# Binding the helix and strand edge of an antibiotic biosynthesis monooxygenase

A methionine sits at the heart of this site, offering its flexible, hydrophobic side chain near the end of a helix, just before the chain loops into a strand. It belongs to our target, an antibiotic biosynthesis monooxygenase from Actinomycetes.

Target sequence: MTDPEGNEFCVERSAAERGYAGPREGAAPTPSFANVGTLTAQPGRRDEVVALLTRSSDELRRAGCLLYEVGTNDEQPDVVFVAELWTSAEAHRASLQLPSVKAAIAEAMPLLTGDFGGFRFDVAGSPLR

Starting 80-residue minibinder: MSIVEEAIEKAKKNRYGPLEIERKAGLSDTVNIFYRNGVFKIFVISADPDDDDSEYYNVEFTEEELKEILEEIVRKRRQR

Modelled complex:
């Protein structure tokens, strides 16, 4: 089951920038922090959670987010998976104070059961970067 | 129905939250209340960029425990 230790998967921000396809110019920033987790949607509400989390926005990139993927699988029909890479843990914490992020969290919470899971880790290396 | 009982029934329908609680200038906690199977979960997002220990935490109460807490709070406020 999910991690009960209060390392609750970050209540998700609106729309990751993954789909905007804008060019990423220059040297790519190196990730140092990962936040991977799950949200559980109220029955029948998973697609709405996914839609909310995948709405386009460029604020995550400006805040230091390097990867934000939202996924599902059929075996866990109410669960939404999110994987995030950040330039730093500090950037991730600061992003949770952004008004846009707080607004997205407020929009998401009624769709969720409150069963969060996941873990965070420091990135030790990035062989494909 | 008492004010506490009304609040409990409203919270069971997920009508409370998110609340913003300012801790200091530029830093707020977001508080949400979830209810499932007789248990309330008060979920707090408290992310201070300068403090590694403060991102998420929660406290769980049964309905009875939450009622007892709320009744005590109401009693104390009426004594002021």
């Amino acid at each position: 089951m999910t991690d009960p230790e209060g390392n609750e998967f970050c209540v998700e921000r609106s729309a990751a920038e993954r789909g905007y396809a804008g060019p990423r110019e220059g040297a790519a920033p190196t990730p140092s922090f990962a936040n991977v987790g799950t949200l559980t949607a109220q029955p029948g509400r998973r697609d709405e959670v996914v839609a909310l989390l995948t709405r386009s926005s460029d604020e995550l990139r400006r805040a230091g987010c390097l990867l934000y993927e939202v996924g599902t699988n059929d075996e866990q029909p109410d669960v939404v998976f999110v994987a995030e890479l950040w330039t730093s843990a500090e950037a991730h914490r600061a992003s949770l104070q952004l008004p846009s992020v707080k607004a997205a969290i407020a929009e998401a919470m009624p769709l969720l059961t409150g069963d969060f899971g996941g873990f965070r880790f420091d990135v030790a290396g990035s062989p494909l970067r | 129905m008492s004010i506490v009982e009304e609040a409990i029934e409203k919270a069971k329908k997920n009508r409370y939250g998110p609340l913003e609680i300012e801790r200091k200038a530029g830093l707020s906690d977001t508080v949400n209340i979830f209810y499932r199977n007789g248990v309330f979960k008060i979920f707090v997002i408290s992310a201070d960029p300068d403090d590694d220990d403060s991102e998420y935490y929660n406290v769980e109460f049964t309905e009875e425990e939450l009622k007892e807490i709320l009744e005590e709070i109401v009693r104390k406020r009426r004594q002021r």

Every structure and binding effect here comes from computation, with nothing measured at the bench.

That methionine is target M109, and the starting binder covers it with N32 and F34 from its second strand and F43 from its third. To one side lie the target's D115 and F116; to the other, a helical stretch bearing R93, L96, Q97 and K102. All mutations are in the binder, and each trial is built on and compared with the current lead, initially the starting design.

## The sheet over target M109 and its flanks

Trial 1 changes L to S at position 27, R to Y at position 36, F to Y at position 43 and D to R at position 48. The modelled interaction gets weaker. In the current lead, L27 rests against target Q97, R36 pairs with target D115, F43 covers target M109 and F116, and D48 makes a backbone hydrogen bond to target R93. Losing a salt bridge while bringing a positive charge near R93 could hurt, but the variant has no reliable pose to inspect.

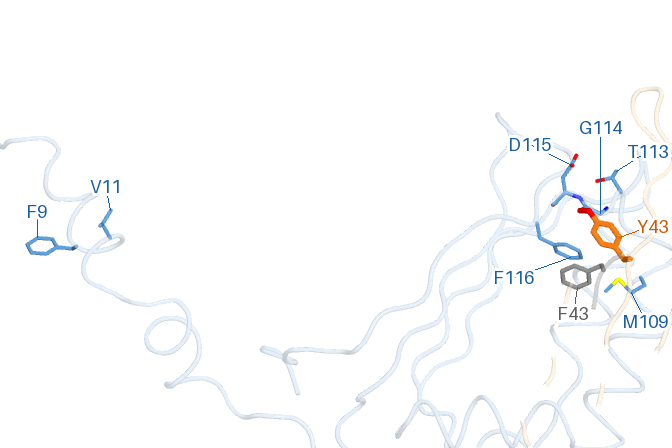
F to Y at position 43, with the old side chain gray, the new one orange and target residues, including M109 and F116, blue. The close-ups each come from a single predicted structure, whose polar contacts are dashed; the text goes by what most predictions agree on, which may be fewer bonds.

Trial 2 combines N to T at position 32, D to N at position 52, Y to R at position 56 and N to M at position 58, and the predicted interaction weakens. Binder N32 lies against target M109 and Y56 against target L96, while D52 and N58 make little contact. The variant cannot be placed with confidence, though arginine seems a poor substitute for a ring beside a leucine.

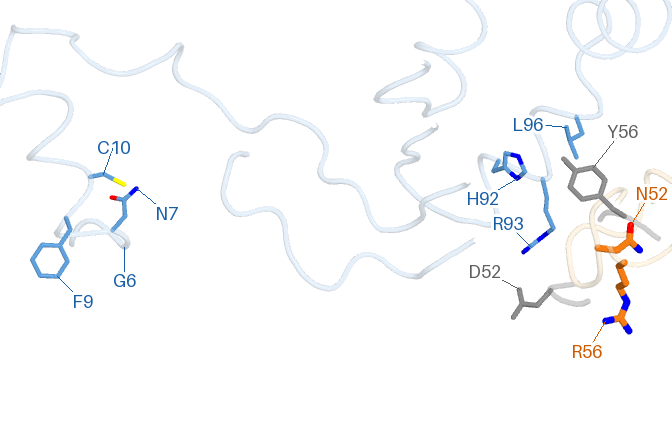
Y to R at position 56 and D to N at position 52, near target H92, R93 and L96.

Trial 3 changes L to I at position 19, N to Y at position 32, F to K at position 43 and P to E at position 49. The modelled interaction gets much stronger, and all four pass into the current lead. The larger Y32 reaches target I105 as well as M109, while K43 still lies on target M109 and F116, presumably through its methylenes. E49 only grazes target R93, giving up proline's backbone hydrogen bond and packing, and position 19 stays off the interface.

The binder also shifts. Its Y16 meets target M109 and P110, and K41 trades a hydrogen bond to target G114 for a salt bridge with D115, while P18 leaves target A106 and E55 loses its bond to target H92. Better coverage of the helix is an attractive explanation, but no single mutation can claim the gain.

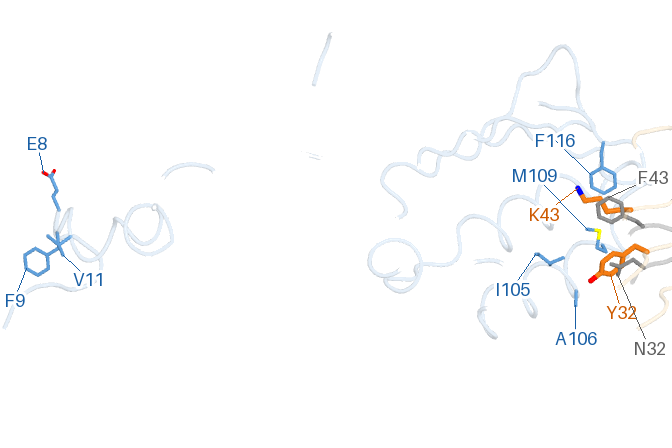
F to K at position 43 and N to Y at position 32, against target I105, A106, M109 and F116.

## The strand edge and the binder's long loop

In trial 4, K to T at position 41 and N to K at position 58 make the modelled interaction much weaker. Binder K41 supplies that salt bridge to target D115, and N58 hydrogen-bonds to the backbone of target F116. No dependable pose emerges, but threonine lacks the charge and lysine lacks the amide, so both polar links are probably compromised.

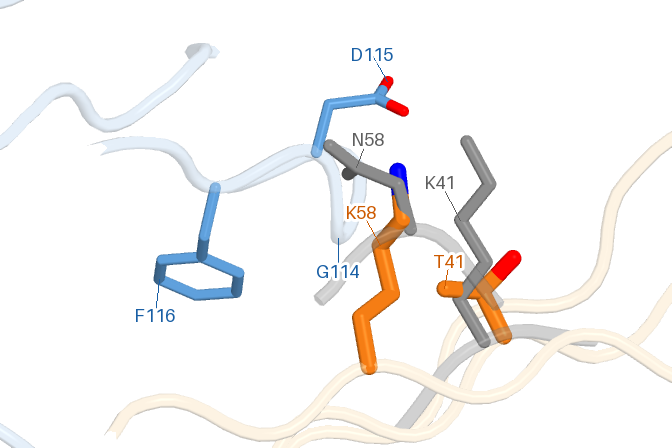
N to K at position 58 and K to T at position 41, overlaid on the earlier pose beside target D115 and F116.

Trial 5 makes one mutation, D to S at position 48, and the computed interaction weakens sharply. Either side chain in this loop merely brushes target R93, so the contacts do not explain the loss.

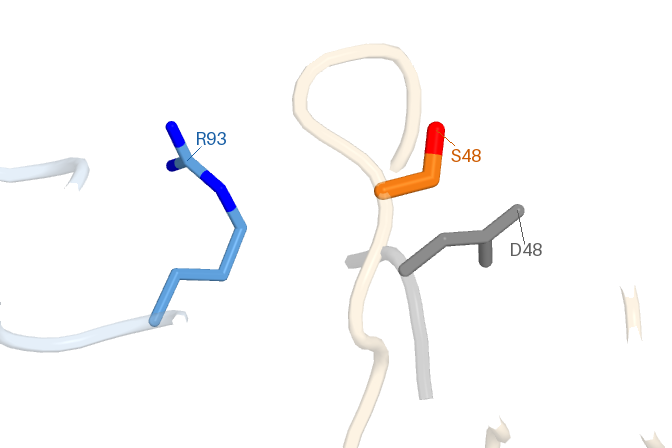
D to S at position 48, beside target R93.

Trial 6 brings Y to R at position 16, I to L at position 45, A to I at position 47 and N to Q at position 58. The result is a much weaker modelled interaction, with no trustworthy pose. Beforehand, Y16 covers target M109 and P110, I45 meets target I105, and A47 skims target Q97. Altered branching could spoil the fit, and glutamine may be too long to reproduce N58's bond to the target backbone.

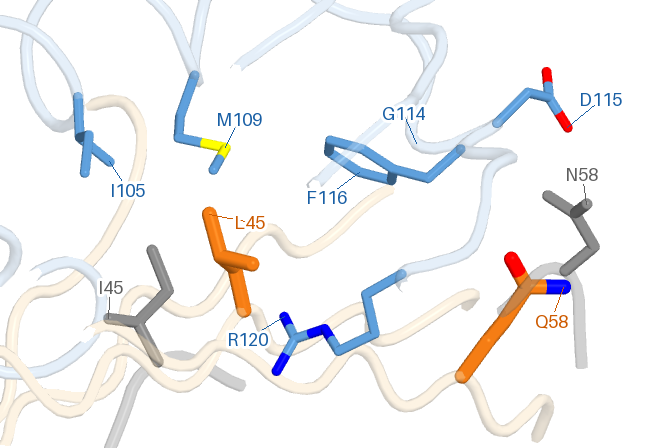
I to L at position 45 and N to Q at position 58, overlaid on the earlier pose near target I105 and F116.

## Around the end of the target helix

With Y to L at position 16, Y to F at position 35, K to H at position 43 and D to S at position 48, trial 7 greatly weakens the predicted interaction. Binder Y16 and K43 both touch target M109 in the current lead, whereas Y35 has no lasting contact. The variant's placement is uncertain. Since the serine is damaging alone, we learn little about its companions.

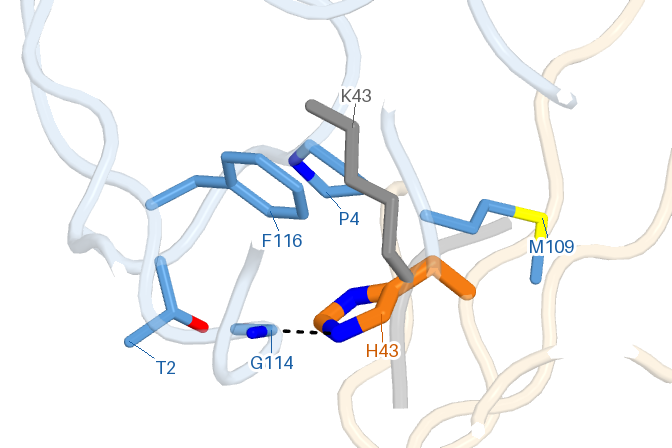
K to H at position 43, near target M109, G114 and F116.

Trial 8 changes R to F at position 15, Y to R at position 16, F to W at position 34 and A to G at position 47. The modelled interaction is about unchanged, so the current lead stays. F15 takes over the packing on target M109 and P110 that R16 abandons. W34 keeps most of phenylalanine's contacts and adds hydrogen bonding to the backbone of target M109 and L112, while position 47 remains peripheral. As the pose moves, however, binder Y57 leaves target G117 and N58 loses its backbone bond. Gains and losses may simply cancel.

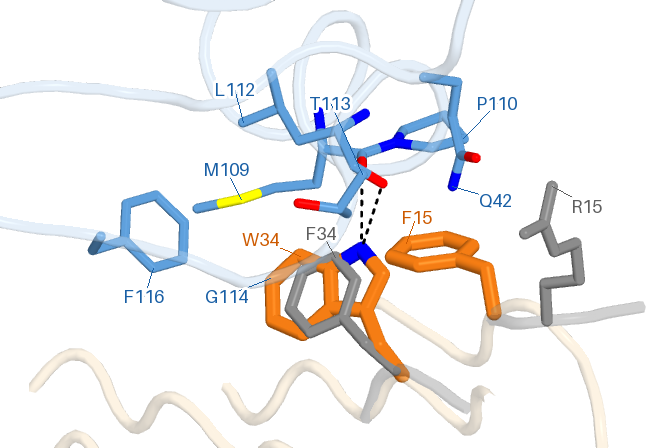
F to W at position 34 and R to F at position 15, around target M109, P110, L112 and F116.

## The loop facing target F116 and R120

Trial 9 pairs D to E at position 52 with N to M at position 58, and the modelled interaction becomes far weaker. Binder D52 hardly reaches target R120, and glutamate preserves its charge. Methionine cannot replace N58's hydrogen bond to target F116, making it the likelier culprit, although there is no firm pose to confirm this.

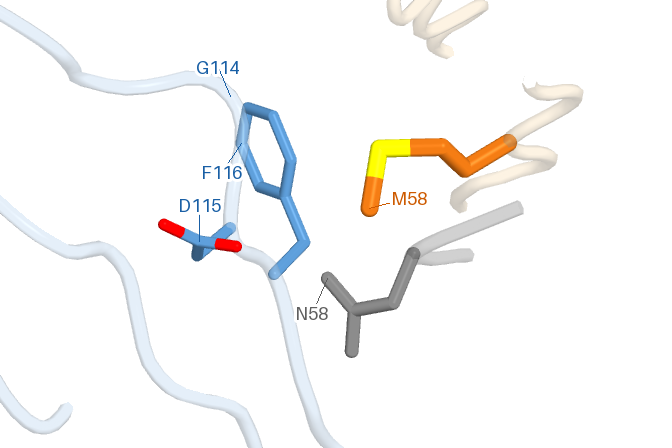
N to M at position 58, overlaid on the earlier pose beside target G114, D115 and F116.

In trial 10, D to L at position 52 leaves the predicted interaction essentially level and is not kept. The marginal contact with target R120 disappears, and binder D50 settles against target R93. Such tolerance adds to the suspicion that position 58 causes the loss in trial 9.

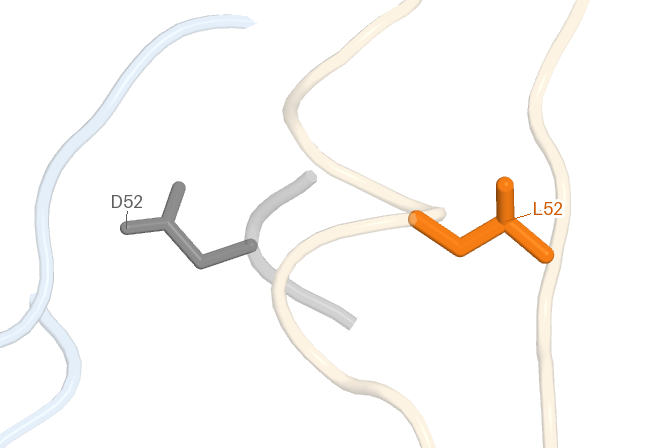
D to L at position 52, with the old binder overlaid on the new pose and no target residue near enough to draw.

## The second strand and its neighbours

Trial 11 changes Y to N at position 32 and E to P at position 49, restoring the starting residues. The computed interaction gets much weaker, and the pose becomes uncertain. Evidently I19 and K43 cannot sustain trial 3's gain by themselves. Y32 spans target I105 and M109 while E49 only skims target R93, which points toward the tyrosine without isolating it.

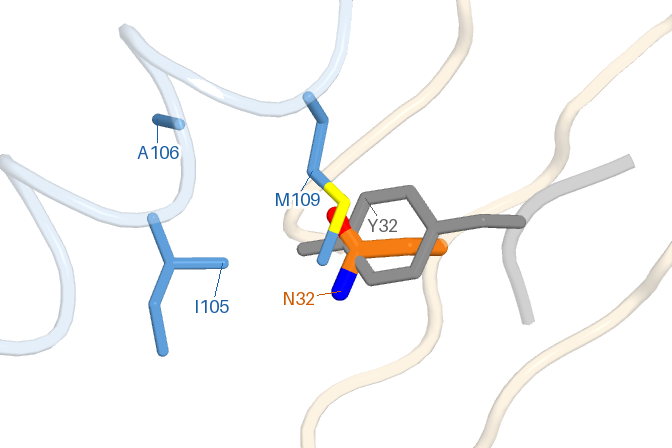
Y to N at position 32, facing target I105, A106 and M109.

Trial 12 introduces Y to V at position 32, F to S at position 34, K to I at position 43 and D to L at position 51. A far weaker modelled interaction follows, with no convincing placement. Binder F34 normally nestles among target M109, L112, T113, G114 and F116, with Y32 and K43 alongside; D51 makes no stable contact. Replacing both rings with small side chains probably strips out the hydrophobic centre.

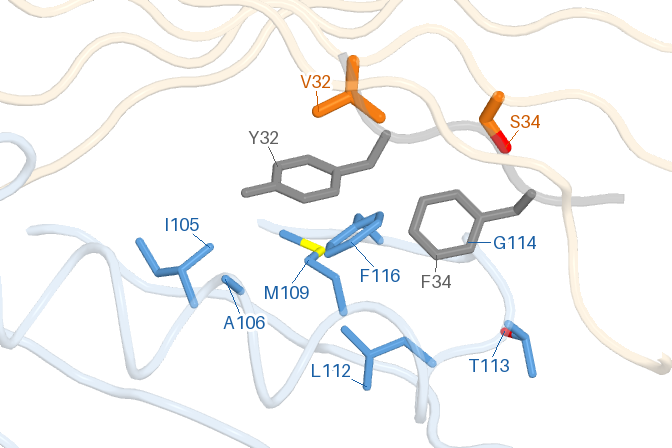
F to S at position 34 and Y to V at position 32, overlaid on the earlier pose against target I105, M109 and F116.

Trial 13, R to M at position 36 alone, weakens the predicted interaction severely. Binder R36 leans on target T113 and forms a salt bridge with D115. The variant's pose is unresolved, but methionine offers a long side chain without the charge, suggesting that the charge matters even with binder K41 nearby.

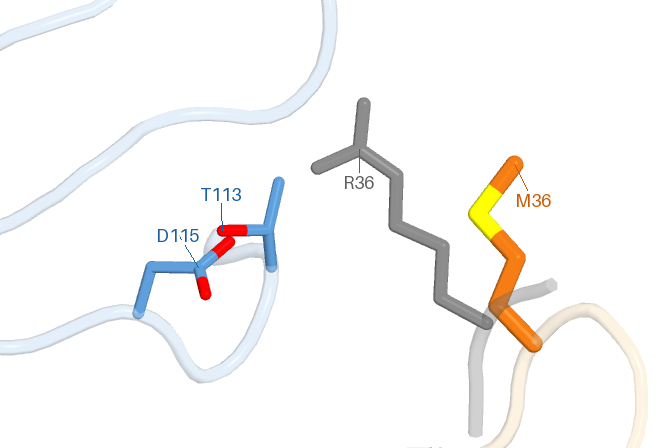
R to M at position 36, overlaid on the earlier pose beside target T113 and D115.

Trial 14 combines T to D at position 30, D to E at position 50, Y to L at position 57 and E to A at position 68. The modelled interaction gets much weaker. Of the original residues, only Y57 steadily engages the target, lying over F116 and G117. A flat ring may suit the exposed backbone at a glycine better than leucine does, though the variant gives no reliable geometry.

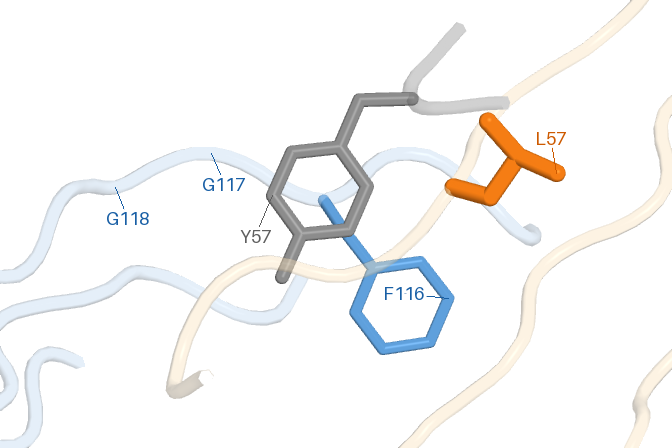
Y to L at position 57, overlaid on the earlier pose along target F116, G117 and G118.

Trial 15 takes T to D at position 30 by itself. The modelled interaction gets stronger, and D30 joins the current lead. Where threonine has no regular partner, aspartate forms a salt bridge with target K102, the likely source of the gain. Trial 14's loss therefore seems to come from its other mutations, which masked a useful one.

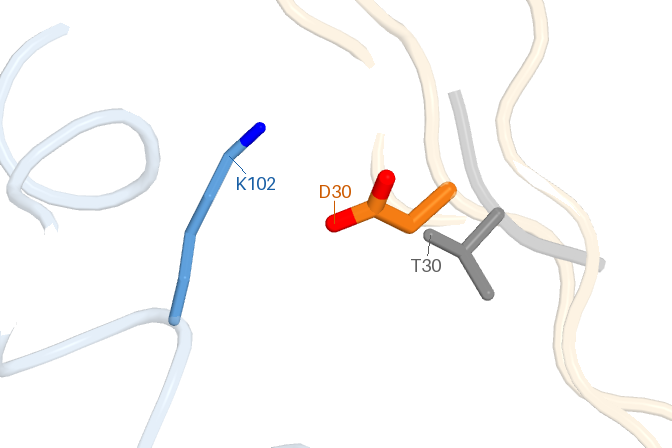
T to D at position 30, beside target K102.

## Across the sheet, from target P110 to F116

In trial 16, Y to L at position 16 and P to S at position 18 strengthen the predicted interaction, and both are carried forward. L16 covers target M109 and P110 just as tyrosine does, and neither residue at position 18 holds a contact, so the contacts leave the gain unexplained. Leucine may fit more snugly, or removing proline may regularize the binder's first strand.

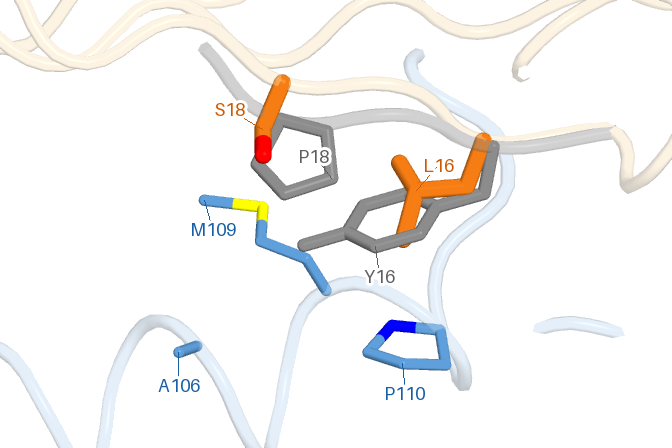
Y to L at position 16 and P to S at position 18, near target A106, M109 and P110.

Trial 17 changes Y to F at position 32, Y to F at position 35, K to H at position 43 and Y to E at position 57. The modelled interaction comes out weaker. F32 loses tyrosine's contact with target A106, H43 adds target M109, and position 35 stays clear. E57 gains a salt bridge to target R120 but leaves G117. The new contacts apparently fail to repay the lost packing, perhaps because an exposed ion pair competes with water.

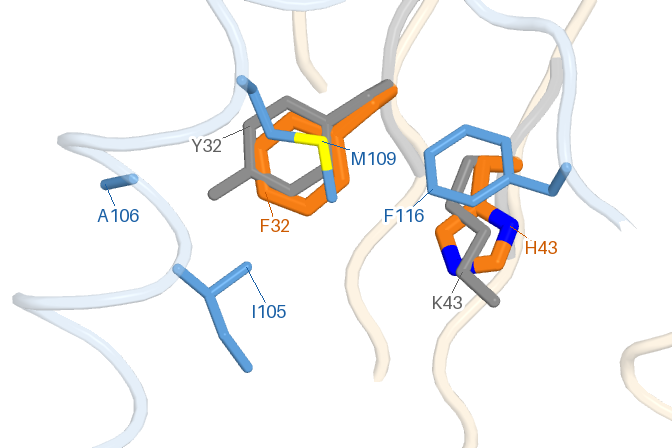
Y to F at position 32 and K to H at position 43, against target I105, A106, M109 and F116.

Trial 18 pairs K to V at position 43 with N to H at position 58, leaving the computed interaction much weaker. V43 still touches target F116, but H58 loses the bond to its backbone. The binder shifts, gaining a hydrogen bond from R15 to target Q42 while I45 leaves target I105 and Y57 leaves target G117. This fits a role for N58 in holding the binder in register.

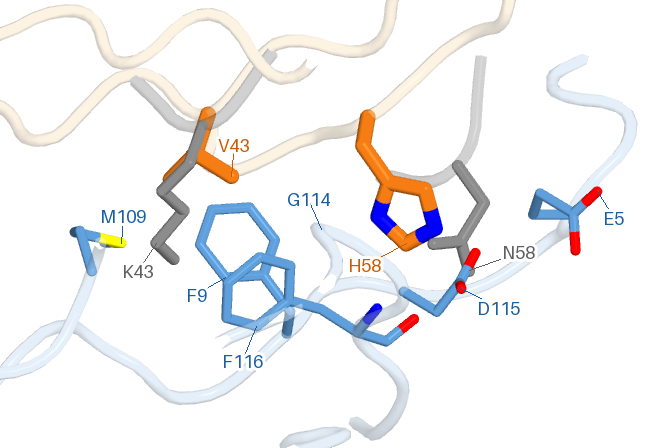
N to H at position 58 and K to V at position 43, with the old binder overlaid on the new pose near target M109, D115 and F116.

Trial 19 makes L to V at position 27, F to L at position 34, K to I at position 43 and E to A at position 49. The modelled interaction weakens greatly. In a shifted pose, L34 retains only target M109, V27 scarcely reaches target Q97, and I43 stays on target F116. Binder E49, by now lying against target F33, A89 and R93, becomes an alanine that just grazes R93. Smaller side chains seem to thin the packing across the interface.

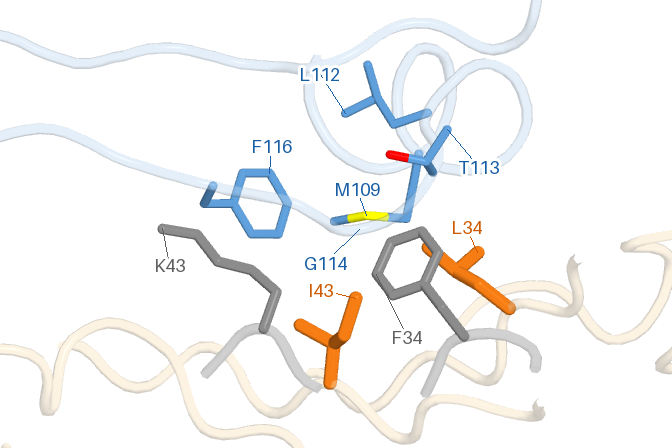
F to L at position 34 and K to I at position 43, near target M109, L112, T113 and F116.

## The whole interface

The best design is the one from trial 16, with a predicted interaction far stronger than the start's. It carries I19, Y32, K43 and E49 from trial 3, D30 from trial 15, and L16 and S18 from trial 16.

Final sequence: MSIVEEAIEKAKKNRLGSIEIERKAGLSDDVYIFYRNGVFKIKVISADEDDDDSEYYNVEFTEEELKEILEEIVRKRRQR

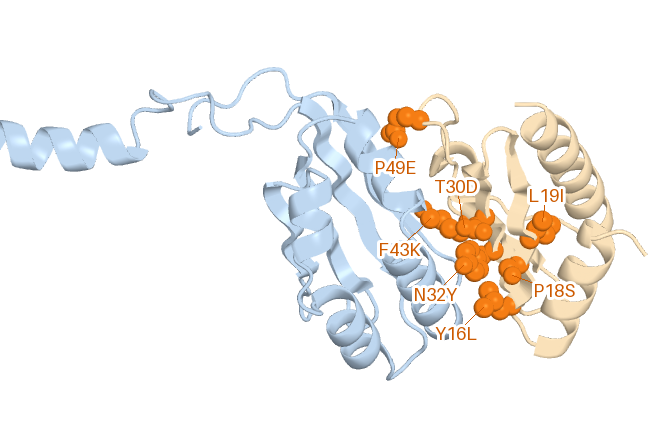
The final complex, with the target pale blue, the binder pale orange and side chains that differ from the start as orange spheres.

The predictions favor a binder sheet that surrounds target M109 with hydrophobic surface: leucine at position 16, tyrosine at 32 and a large aromatic at 34, with I45 covering target L96 and I105. Along target F116 they favor K43, a ring at 57 and asparagine at 58 for the backbone hydrogen bond, although none of these is tested alone.

Around that centre they favor complementary charges: aspartate at 30 for target K102, and basic residues at 36 and 41 near target D115, though only K41 shows that salt bridge in the final model. In the loop, E49 lies against target R93, and position 52 appears tolerant despite its final pairing with target R120.

The changes to avoid, by these predictions, are shrinking the central aromatics, replacing N58 and removing positive charge near target D115. Binder D48 is also best left alone, since a residue with almost no contact can still matter greatly to the modelled interaction.